Researcher: The target is a DUF4168 domain-containing protein from Flavobacteriaceae, possibly a single domain of it: MKKLLVLNLCFLSLIPLKSIAQSEIETKAISGAKLICNCTKTSLSKNSIDVVKLAEIYKSYNTNKKLLSKYNSDVQKINNKINLNYSTIESDIYACRSQFTQKYKSYLKNREFLSRIETIINNNPYTAGPKLIKTLAN

The starting binder is a nanobody, numbered sequentially rather than by an antibody scheme: QGQLVESGGGLVQPGGSLRLSCADAGDNFSSKILAWYRQAPGKERELVARIFSAGKIEYADFVKGRFTISRDNAKSTLYLQMNSLKPEDTAMYYCARDDSIDSLEEYWGQGTRVTVSA

Computed backbone of the complex, before any changes:
Amino acid sequence: MKKLLVLNLCFLSLIPLKSIAQSEIETKAISGAKLICNCTKTSLSKNSIDVVKLAEIYKSYNTNKKLLSKYNSDVQKINNKINLNYSTIESDIYACRSQFTQKYKSYLKNREFLSRIETIINNNPYTAGPKLIKTLAN
Amino acid sequence: QGQLVESGGGLVQPGGSLRLSCADAGDNFSSKILAWYRQAPGKERELVARIFSAGKIEYADFVKGRFTISRDNAKSTLYLQMNSLKPEDTAMYYCARDDSIDSLEEYWGQGTRVTVSA
């Protein structure tokens, strides 16, 4: 009876309270993933990687592989730039992760938070694209 | 925690030297970012040195010039040569391995104790 009254009377307030708590974890996870992905994109661009072509290649691989042959030269060019600048790219991307762990330190024991971030970064062209380029170039 | 085993810690006089080793039983050692951390009683754990898979090295400001990090990929072993040791270097020393940004996981050893006292 009390639960039914609470649901009926506070339906929106109960939903916002629990939804706010879940929304906070989801919002923080999305913000954390954006930090990593944007920092990685900037790092790649600073190291002469054509991030626009990288994103196009990544999208083509995952949605329409017939278009990949259009990018054969771009794949080789990006792979060569990655190899040339690998030491700097590796340390810059690690620094991106270090920024993330410092900013979101209080969330690092939350498995839902980490799982959501991992899903986003594994499907983002800038954090997942360089490995794809290496695979396609070989 | 079974993949990283530190050794080489002990008691040494100020000005002395120690060489720490970290054996990694995990796979793909050559592609990992490796680090030494230390933790003194009542203090937070802090970076000592990091070595990247491509060979770039970073030292904390307090150990630059006294310590040398190196890796032997053939033996899957990380080293820390510590020279000119000071009492403030007394701590537990941990090696760490970073598997990837994808998992956001960092693996640690059990640590080896370094005590620097007269």

How does it sit?

Modeller: Every structure and outcome here is a prediction, and none rests on a measurement. The nanobody lies against a helical surface. Its CDR1 residue Ile33 touches target Glu90 and Tyr94, while its CDR2 meets target Tyr86, Ser87, Glu90, Ser91 and Tyr94. CDR3 reaches target Ile93, Arg97 and a hydrophobic patch around Phe100. This is our baseline, and each swap changes a residue of the binder.

Researcher: What does p.Ser53Asp do? The serine hydrogen-bonds to target Glu90 through both backbone and side chain.

Modeller: Predicted affinity decreases sharply, and no reliable binding arrangement emerges. Aspartate probably clashes electrically with the glutamate, besides removing the hydroxyl that bonds to it.

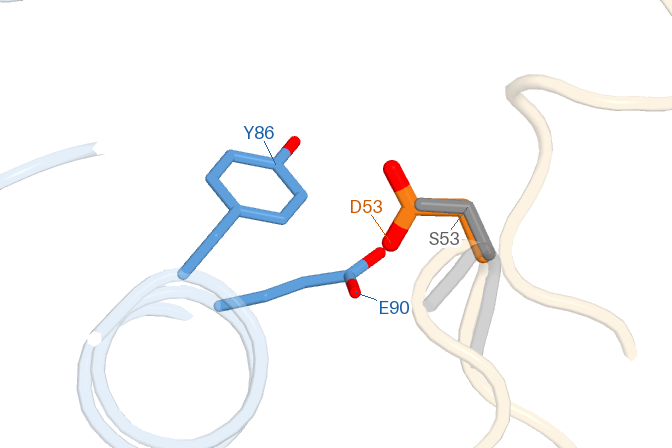
The p.Ser53Asp variant is laid onto the baseline pose near target Tyr86 and Glu90, with the old side chain gray, the new one orange and target residues blue. The close-ups each come from a single predicted structure, whose polar contacts are dashed; the text goes by what most predictions agree on, which may be fewer bonds.

Researcher: And p.Lys56Ser, where the lysine lies against target Ser91 and hydrogen-bonds to it?

Modeller: That variant is predicted to bind far worse, and its placement is uncertain. Serine may be too short to cover the surface that lysine reaches.

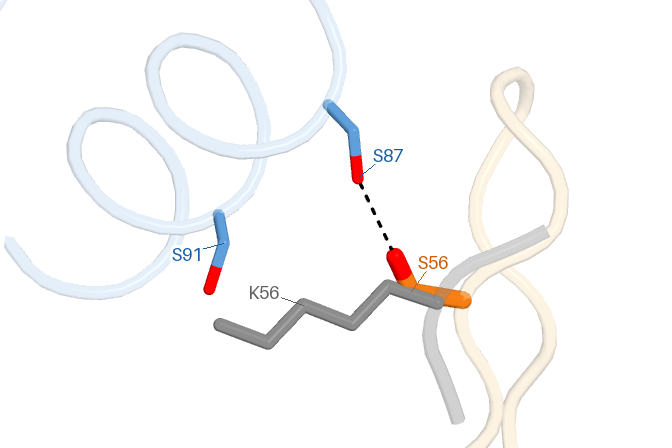
The p.Lys56Ser swap is shown with target Ser87 and Ser91.

Researcher: In CDR3, Asp98 forms a salt bridge with target Arg97. What about p.Asp98Leu?

Modeller: It is expected to enhance affinity greatly, and it becomes the baseline. Leu98 packs against target Tyr94 and Arg97, while binder Leu104 stops packing on that arginine. Covering the aromatic ring and the arginine's carbon chain is probably worth more than a salt bridge that must compete with water.

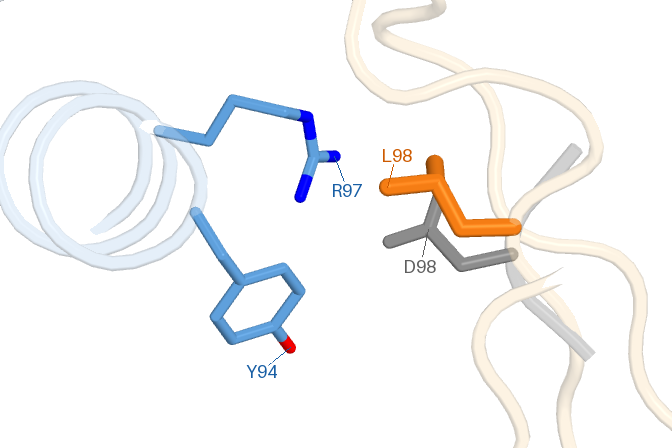
The p.Asp98Leu swap is shown with target Tyr94 and Arg97.

Researcher: Binder Leu104 now touches target Phe100, Leu114, Ile117 and Glu118, with a backbone hydrogen bond to Arg97. How does p.Leu104His fare?

Modeller: It is predicted to bind much worse, with no dependable pose. A flat, polar ring likely suits this mostly oily patch poorly.

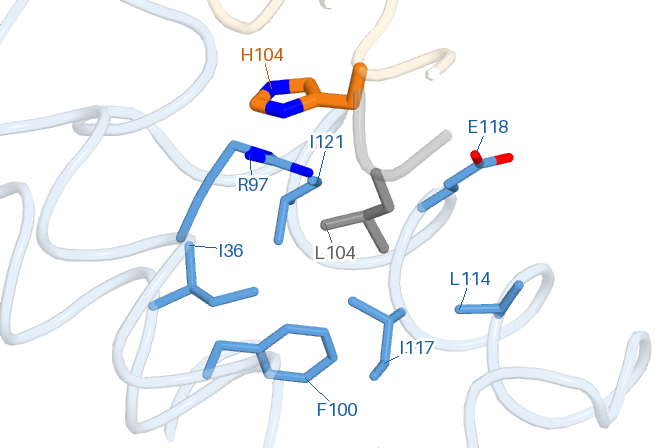
The p.Leu104His variant is laid onto the baseline pose near target Phe100, Leu114 and Ile117.

Researcher: Suppose p.Ser53Ala comes with p.Leu104Pro, changing both the serine at target Glu90 and the leucine on that patch.

Modeller: Predicted affinity decreases steeply, and the nanobody cannot be placed with confidence. Alanine lacks the hydroxyl, while proline has less reach than leucine and constrains the backbone. Either could be responsible.

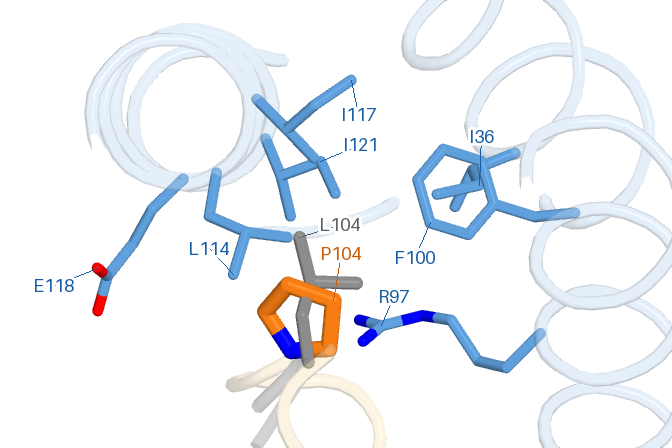
The p.Leu104Pro swap is shown with target residues including Arg97, Phe100 and Ile117.

Researcher: Binder Arg50 rests on target Tyr94 and hydrogen-bonds to it. What follows from p.Arg50Leu?

Modeller: It is expected to reduce affinity greatly. Leucine still touches the tyrosine, but the hydrogen bond goes and the pose shifts. Binder Ala54 loses target Tyr86 and Glu90, and binder Lys56 loses its bond to target Ser91. New contacts, including a salt bridge from binder Glu44 to target Lys105, do not compensate. Arginine may help hold CDR2 in register.

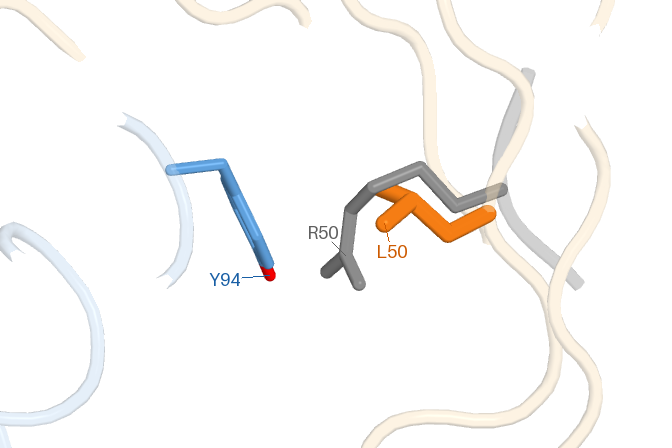
The p.Arg50Leu swap is shown beside target Tyr94.

Researcher: What about p.Leu98Phe with p.Ser103Asp? The leucine covers target Tyr94 and Arg97, and the serine makes a backbone hydrogen bond to that arginine.

Modeller: The pair is predicted to bind far worse. Phe98 keeps only the arginine contact, Asp103 merely grazes that residue, and binder Ile101 leaves target Ile93. The larger ring or the added charge may displace the loop, but their effects cannot be separated.

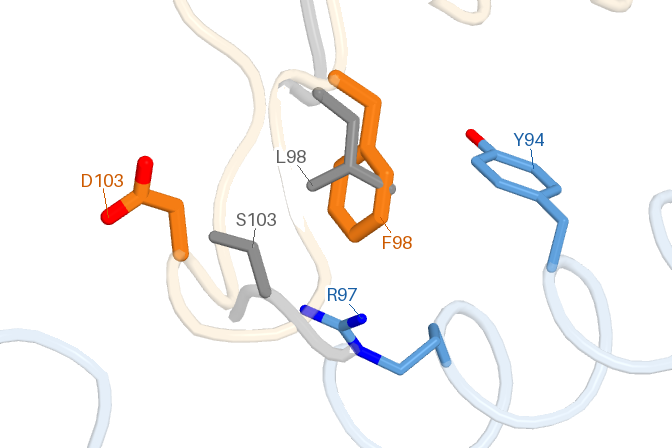
The p.Leu98Phe and p.Ser103Asp swaps are shown with target Tyr94 and Arg97.

Researcher: Binder Phe52 lies across target Glu90, Ser91 and Tyr94. What does p.Phe52Asn do?

Modeller: Predicted affinity decreases greatly, and no trustworthy pose remains. A small polar amide probably cannot replace so broad a nonpolar surface.

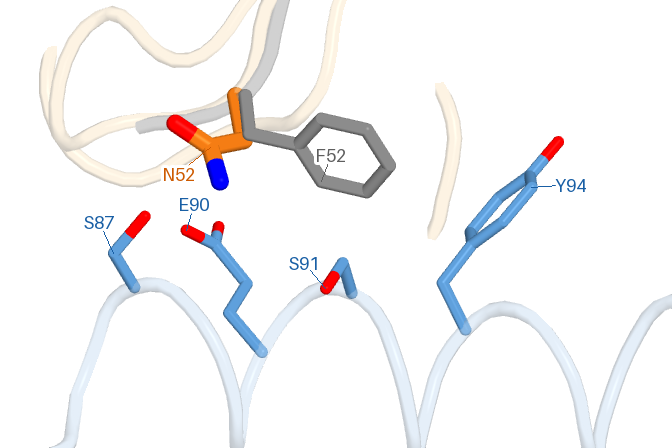
The p.Phe52Asn variant is laid onto the baseline pose near target Glu90, Ser91 and Tyr94.

Researcher: And p.Leu104Gln, at the leucine touching target Phe100, Leu114, Ile117 and Glu118?

Modeller: It is expected to reduce affinity severely, leaving the binding geometry unresolved. Burying an amide among hydrophobic groups likely costs it bonds to water with little in return.

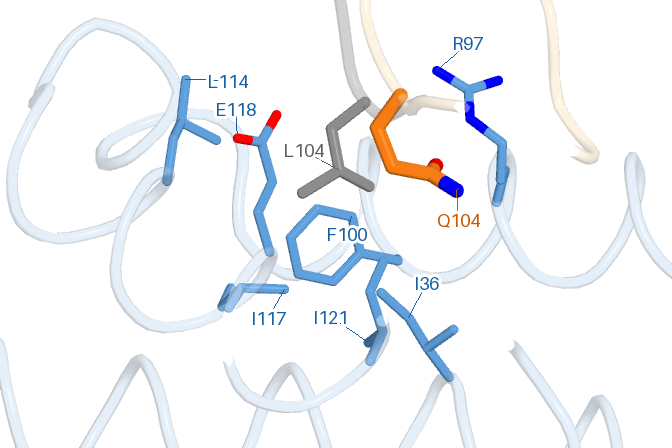
The p.Leu104Gln variant is laid onto the baseline pose near target Phe100, Leu114 and Ile117.

Researcher: Binder Ile101 touches target Ile93, while binder Glu105 has no consistent partner. How does p.Ile101Pro with p.Glu105Tyr compare?

Modeller: Predicted affinity increases, so both swaps join Leu98 in the baseline. Pro101 meets target Glu90, Ile93 and Tyr94, and Tyr105 rests on target Leu114, although binder Lys56 loses its hydrogen bond to target Ser91. Proline may steady the loop while tyrosine extends the covered surface, but neither can be credited alone.

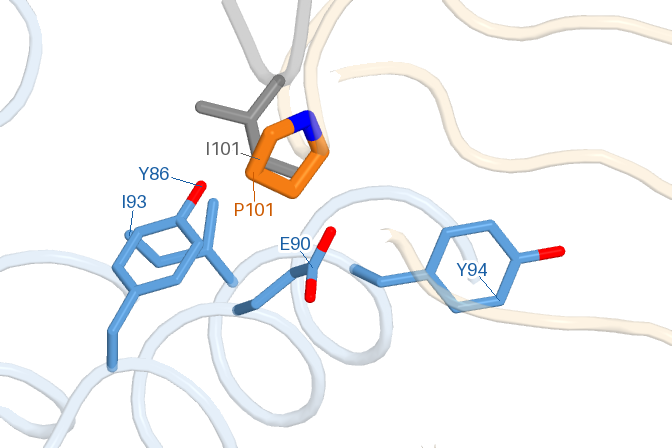
The p.Ile101Pro swap is shown with target Tyr86, Glu90, Ile93 and Tyr94.

Researcher: Take p.Leu98Pro with p.Pro101Lys. The old residues share target Tyr94, with the leucine also on Arg97 and the proline on Glu90 and Ile93.

Modeller: This variant is predicted to bind much worse. Neither new residue keeps a steady hold on the target, and binder Leu104 loses target Glu118. Contacts appear elsewhere, such as binder Ile33 on target Tyr94, but apparently cannot replace the lost CDR3 packing.

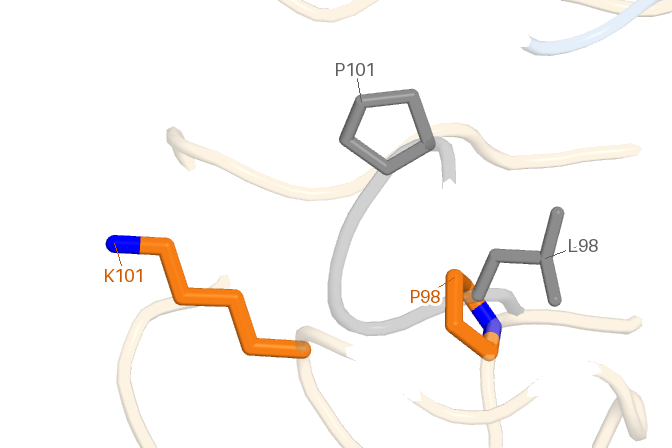
The p.Leu98Pro and p.Pro101Lys swaps are shown with the old binder laid onto the new pose and no target residue near enough to draw.

Researcher: What of p.Arg50Gln with p.Asp102Glu? The arginine packs and hydrogen-bonds at target Tyr94, and the aspartate touches target Ile93.

Modeller: Together they are expected to reduce affinity. Gln50 retains both kinds of contact with the tyrosine, while Glu102 only brushes target Ile93 and Thr127. Looser packing there or the loss of arginine's charge and length could account for it.

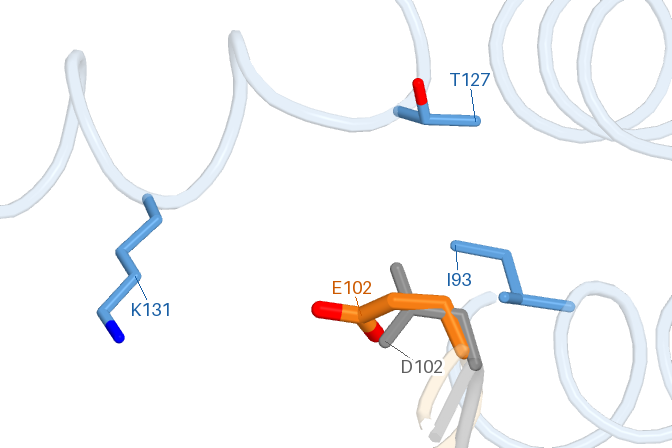
The p.Asp102Glu swap is shown with target Ile93, Thr127 and Lys131.

Researcher: How about p.Pro101Phe alone, replacing the proline on target Glu90, Ile93 and Tyr94?

Modeller: Predicted affinity decreases sharply. Phe101 touches target Tyr86, Glu90 and Ile93 but misses Tyr94, and binder Leu104 regains a backbone bond to target Arg97. The site seems to prefer a compact residue, perhaps for the loop shape it allows.

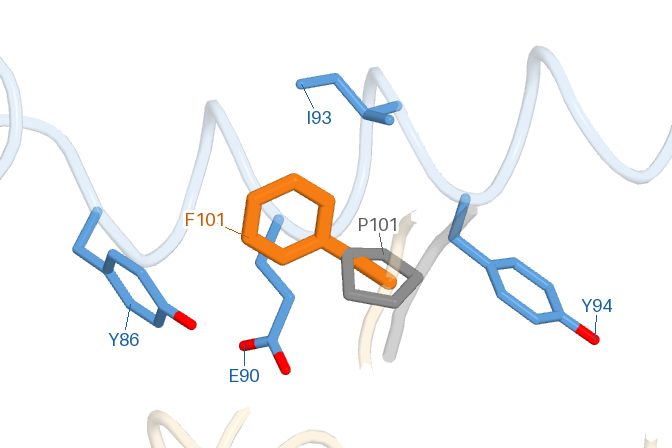
The p.Pro101Phe swap is shown with target Tyr86, Glu90, Ile93 and Tyr94.

Researcher: Binder Ile33 touches target Glu90, and binder Phe52 spans target Glu90, Ser91 and Tyr94. What happens with p.Ile33Tyr and p.Phe52Tyr?

Modeller: The variant is predicted to bind far worse. Yet Tyr52 keeps the same partners, and Tyr33 adds hydrogen bonds to target Tyr86 and Glu90 while still packing on the latter. The contacts do not explain this result.

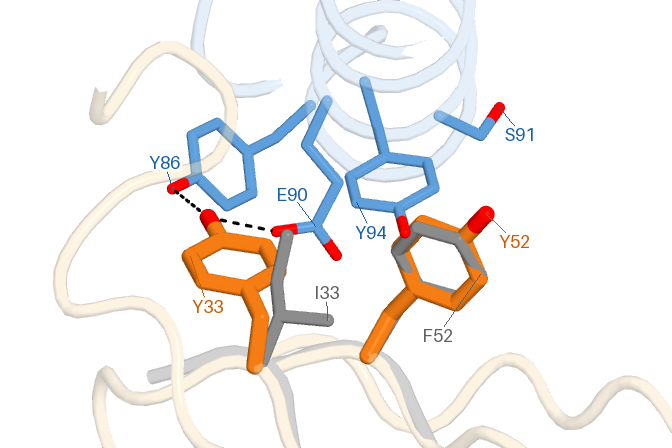
The p.Ile33Tyr and p.Phe52Tyr swaps are shown with target Tyr86, Glu90, Ser91 and Tyr94.

Researcher: And p.Ala54His? The alanine sits against target Ser87 and makes a backbone hydrogen bond to Glu90.

Modeller: Predicted affinity decreases. Histidine still touches the serine, but the backbone bond disappears and binder Phe52 loses target Ser91. The extra bulk may nudge CDR2 away from the helix.

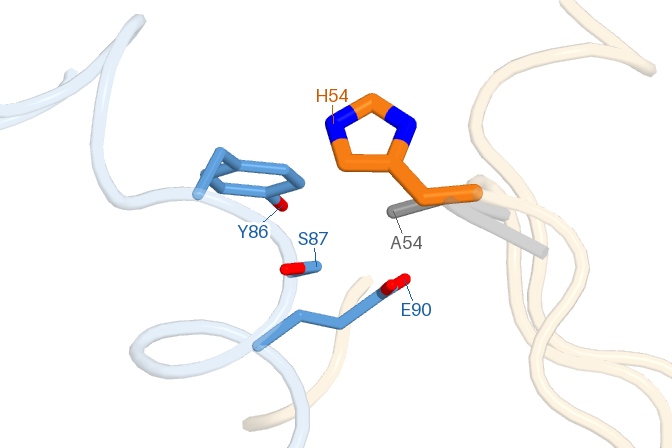
The p.Ala54His swap is shown with target Tyr86, Ser87 and Glu90.

Researcher: How does p.Leu104Gln behave on this baseline, where the leucine contacts target Phe100, Ile117, Glu118 and Ile121?

Modeller: Again it is expected to reduce affinity greatly. Glutamine keeps only target Phe100 and Ile117, consistent with a patch that prefers a nonpolar partner.

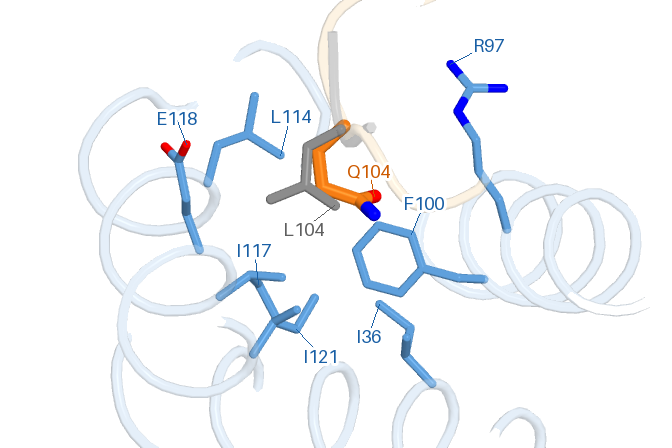
The p.Leu104Gln swap is shown with target residues including Phe100, Ile117, Glu118 and Ile121.

Researcher: What about p.Phe52Met, replacing the ring on target Glu90, Ser91 and Tyr94?

Modeller: Predicted affinity is essentially unchanged, and the baseline keeps phenylalanine. Methionine packs against target Glu90 and Tyr94, though not Ser91. Set beside the asparagine variant, this suggests that hydrophobic bulk matters more here than aromaticity.

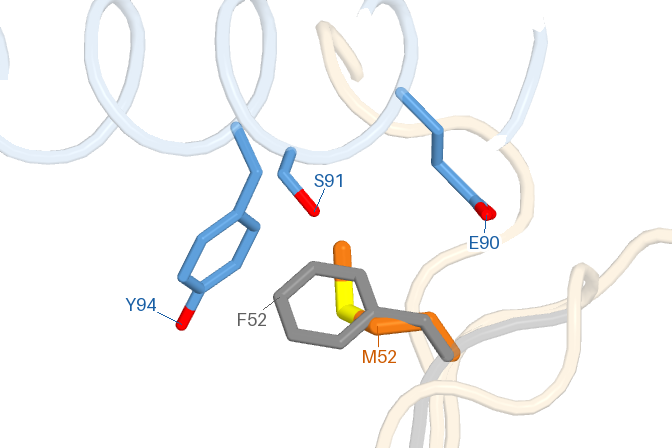
The p.Phe52Met swap is shown with target Glu90, Ser91 and Tyr94.

Researcher: And p.Ser53Asp with p.Leu104Arg? The serine bonds to target Glu90, and the leucine occupies the patch around target Phe100.

Modeller: That combination is predicted to bind far worse, without a credible pose. The aspartate swap was already unfavorable alone on the starting design. A charge on the hydrophobic patch probably hurts too, though this variant cannot show it separately.

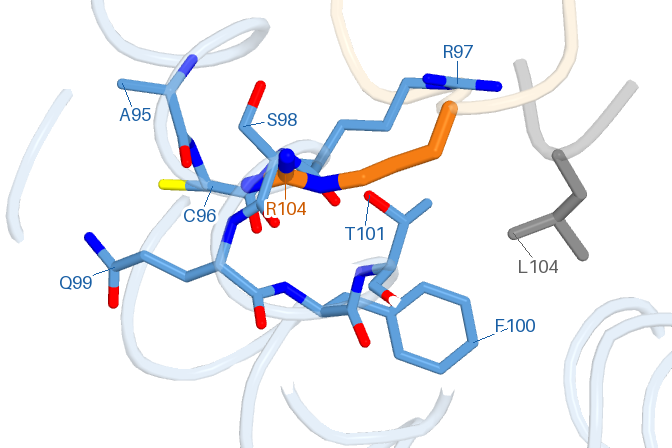
The variant carrying p.Leu104Arg is laid onto the baseline pose near target residues including Cys96, Arg97 and Phe100.

Researcher: Which design comes out best overall?

Modeller: The one carrying p.Asp98Leu, p.Ile101Pro and p.Glu105Tyr is predicted to bind far better than the start, with a confidently modelled interface. Its sequence is: QGQLVESGGGLVQPGGSLRLSCADAGDNFSSKILAWYRQAPGKERELVARIFSAGKIEYADFVKGRFTISRDNAKSTLYLQMNSLKPEDTAMYYCARLDSPDSLYEYWGQGTRVTVSA

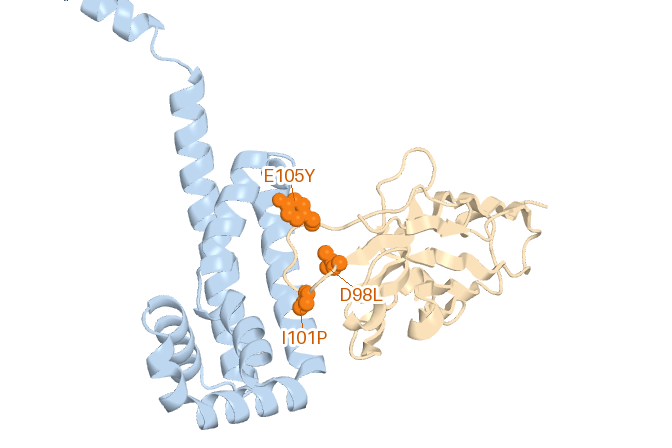
The whole final complex is shown with the target pale blue, the binder pale orange and side chains that differ from the start as orange spheres.

Researcher: So what does this target want from a binder?

Modeller: The predictions favor close, largely nonpolar packing from CDR3: Leu98 over target Tyr94 and Arg97, and Leu104 on the patch formed by target Phe100, Ile117 and Ile121. They also favor, as a pair, compact Pro101 against the helix at target Ile93 and Tyr105 on target Leu114.

In CDR2 they favor Ser53 and a small Ala54 hydrogen-bonding to target Glu90, long Arg50 and Lys56 side chains reaching target Tyr94 and Ser91 respectively, and a sizeable hydrophobic residue, phenylalanine or methionine, at binder position 52.

On the binder, the predictions argue against an acid at 53, polar replacements at 104, a small polar residue at 52 or 56, leucine at 50, and bulky rings at 54 or 101. Extra hydrogen bonds or salt bridges alone are no assurance of higher predicted affinity.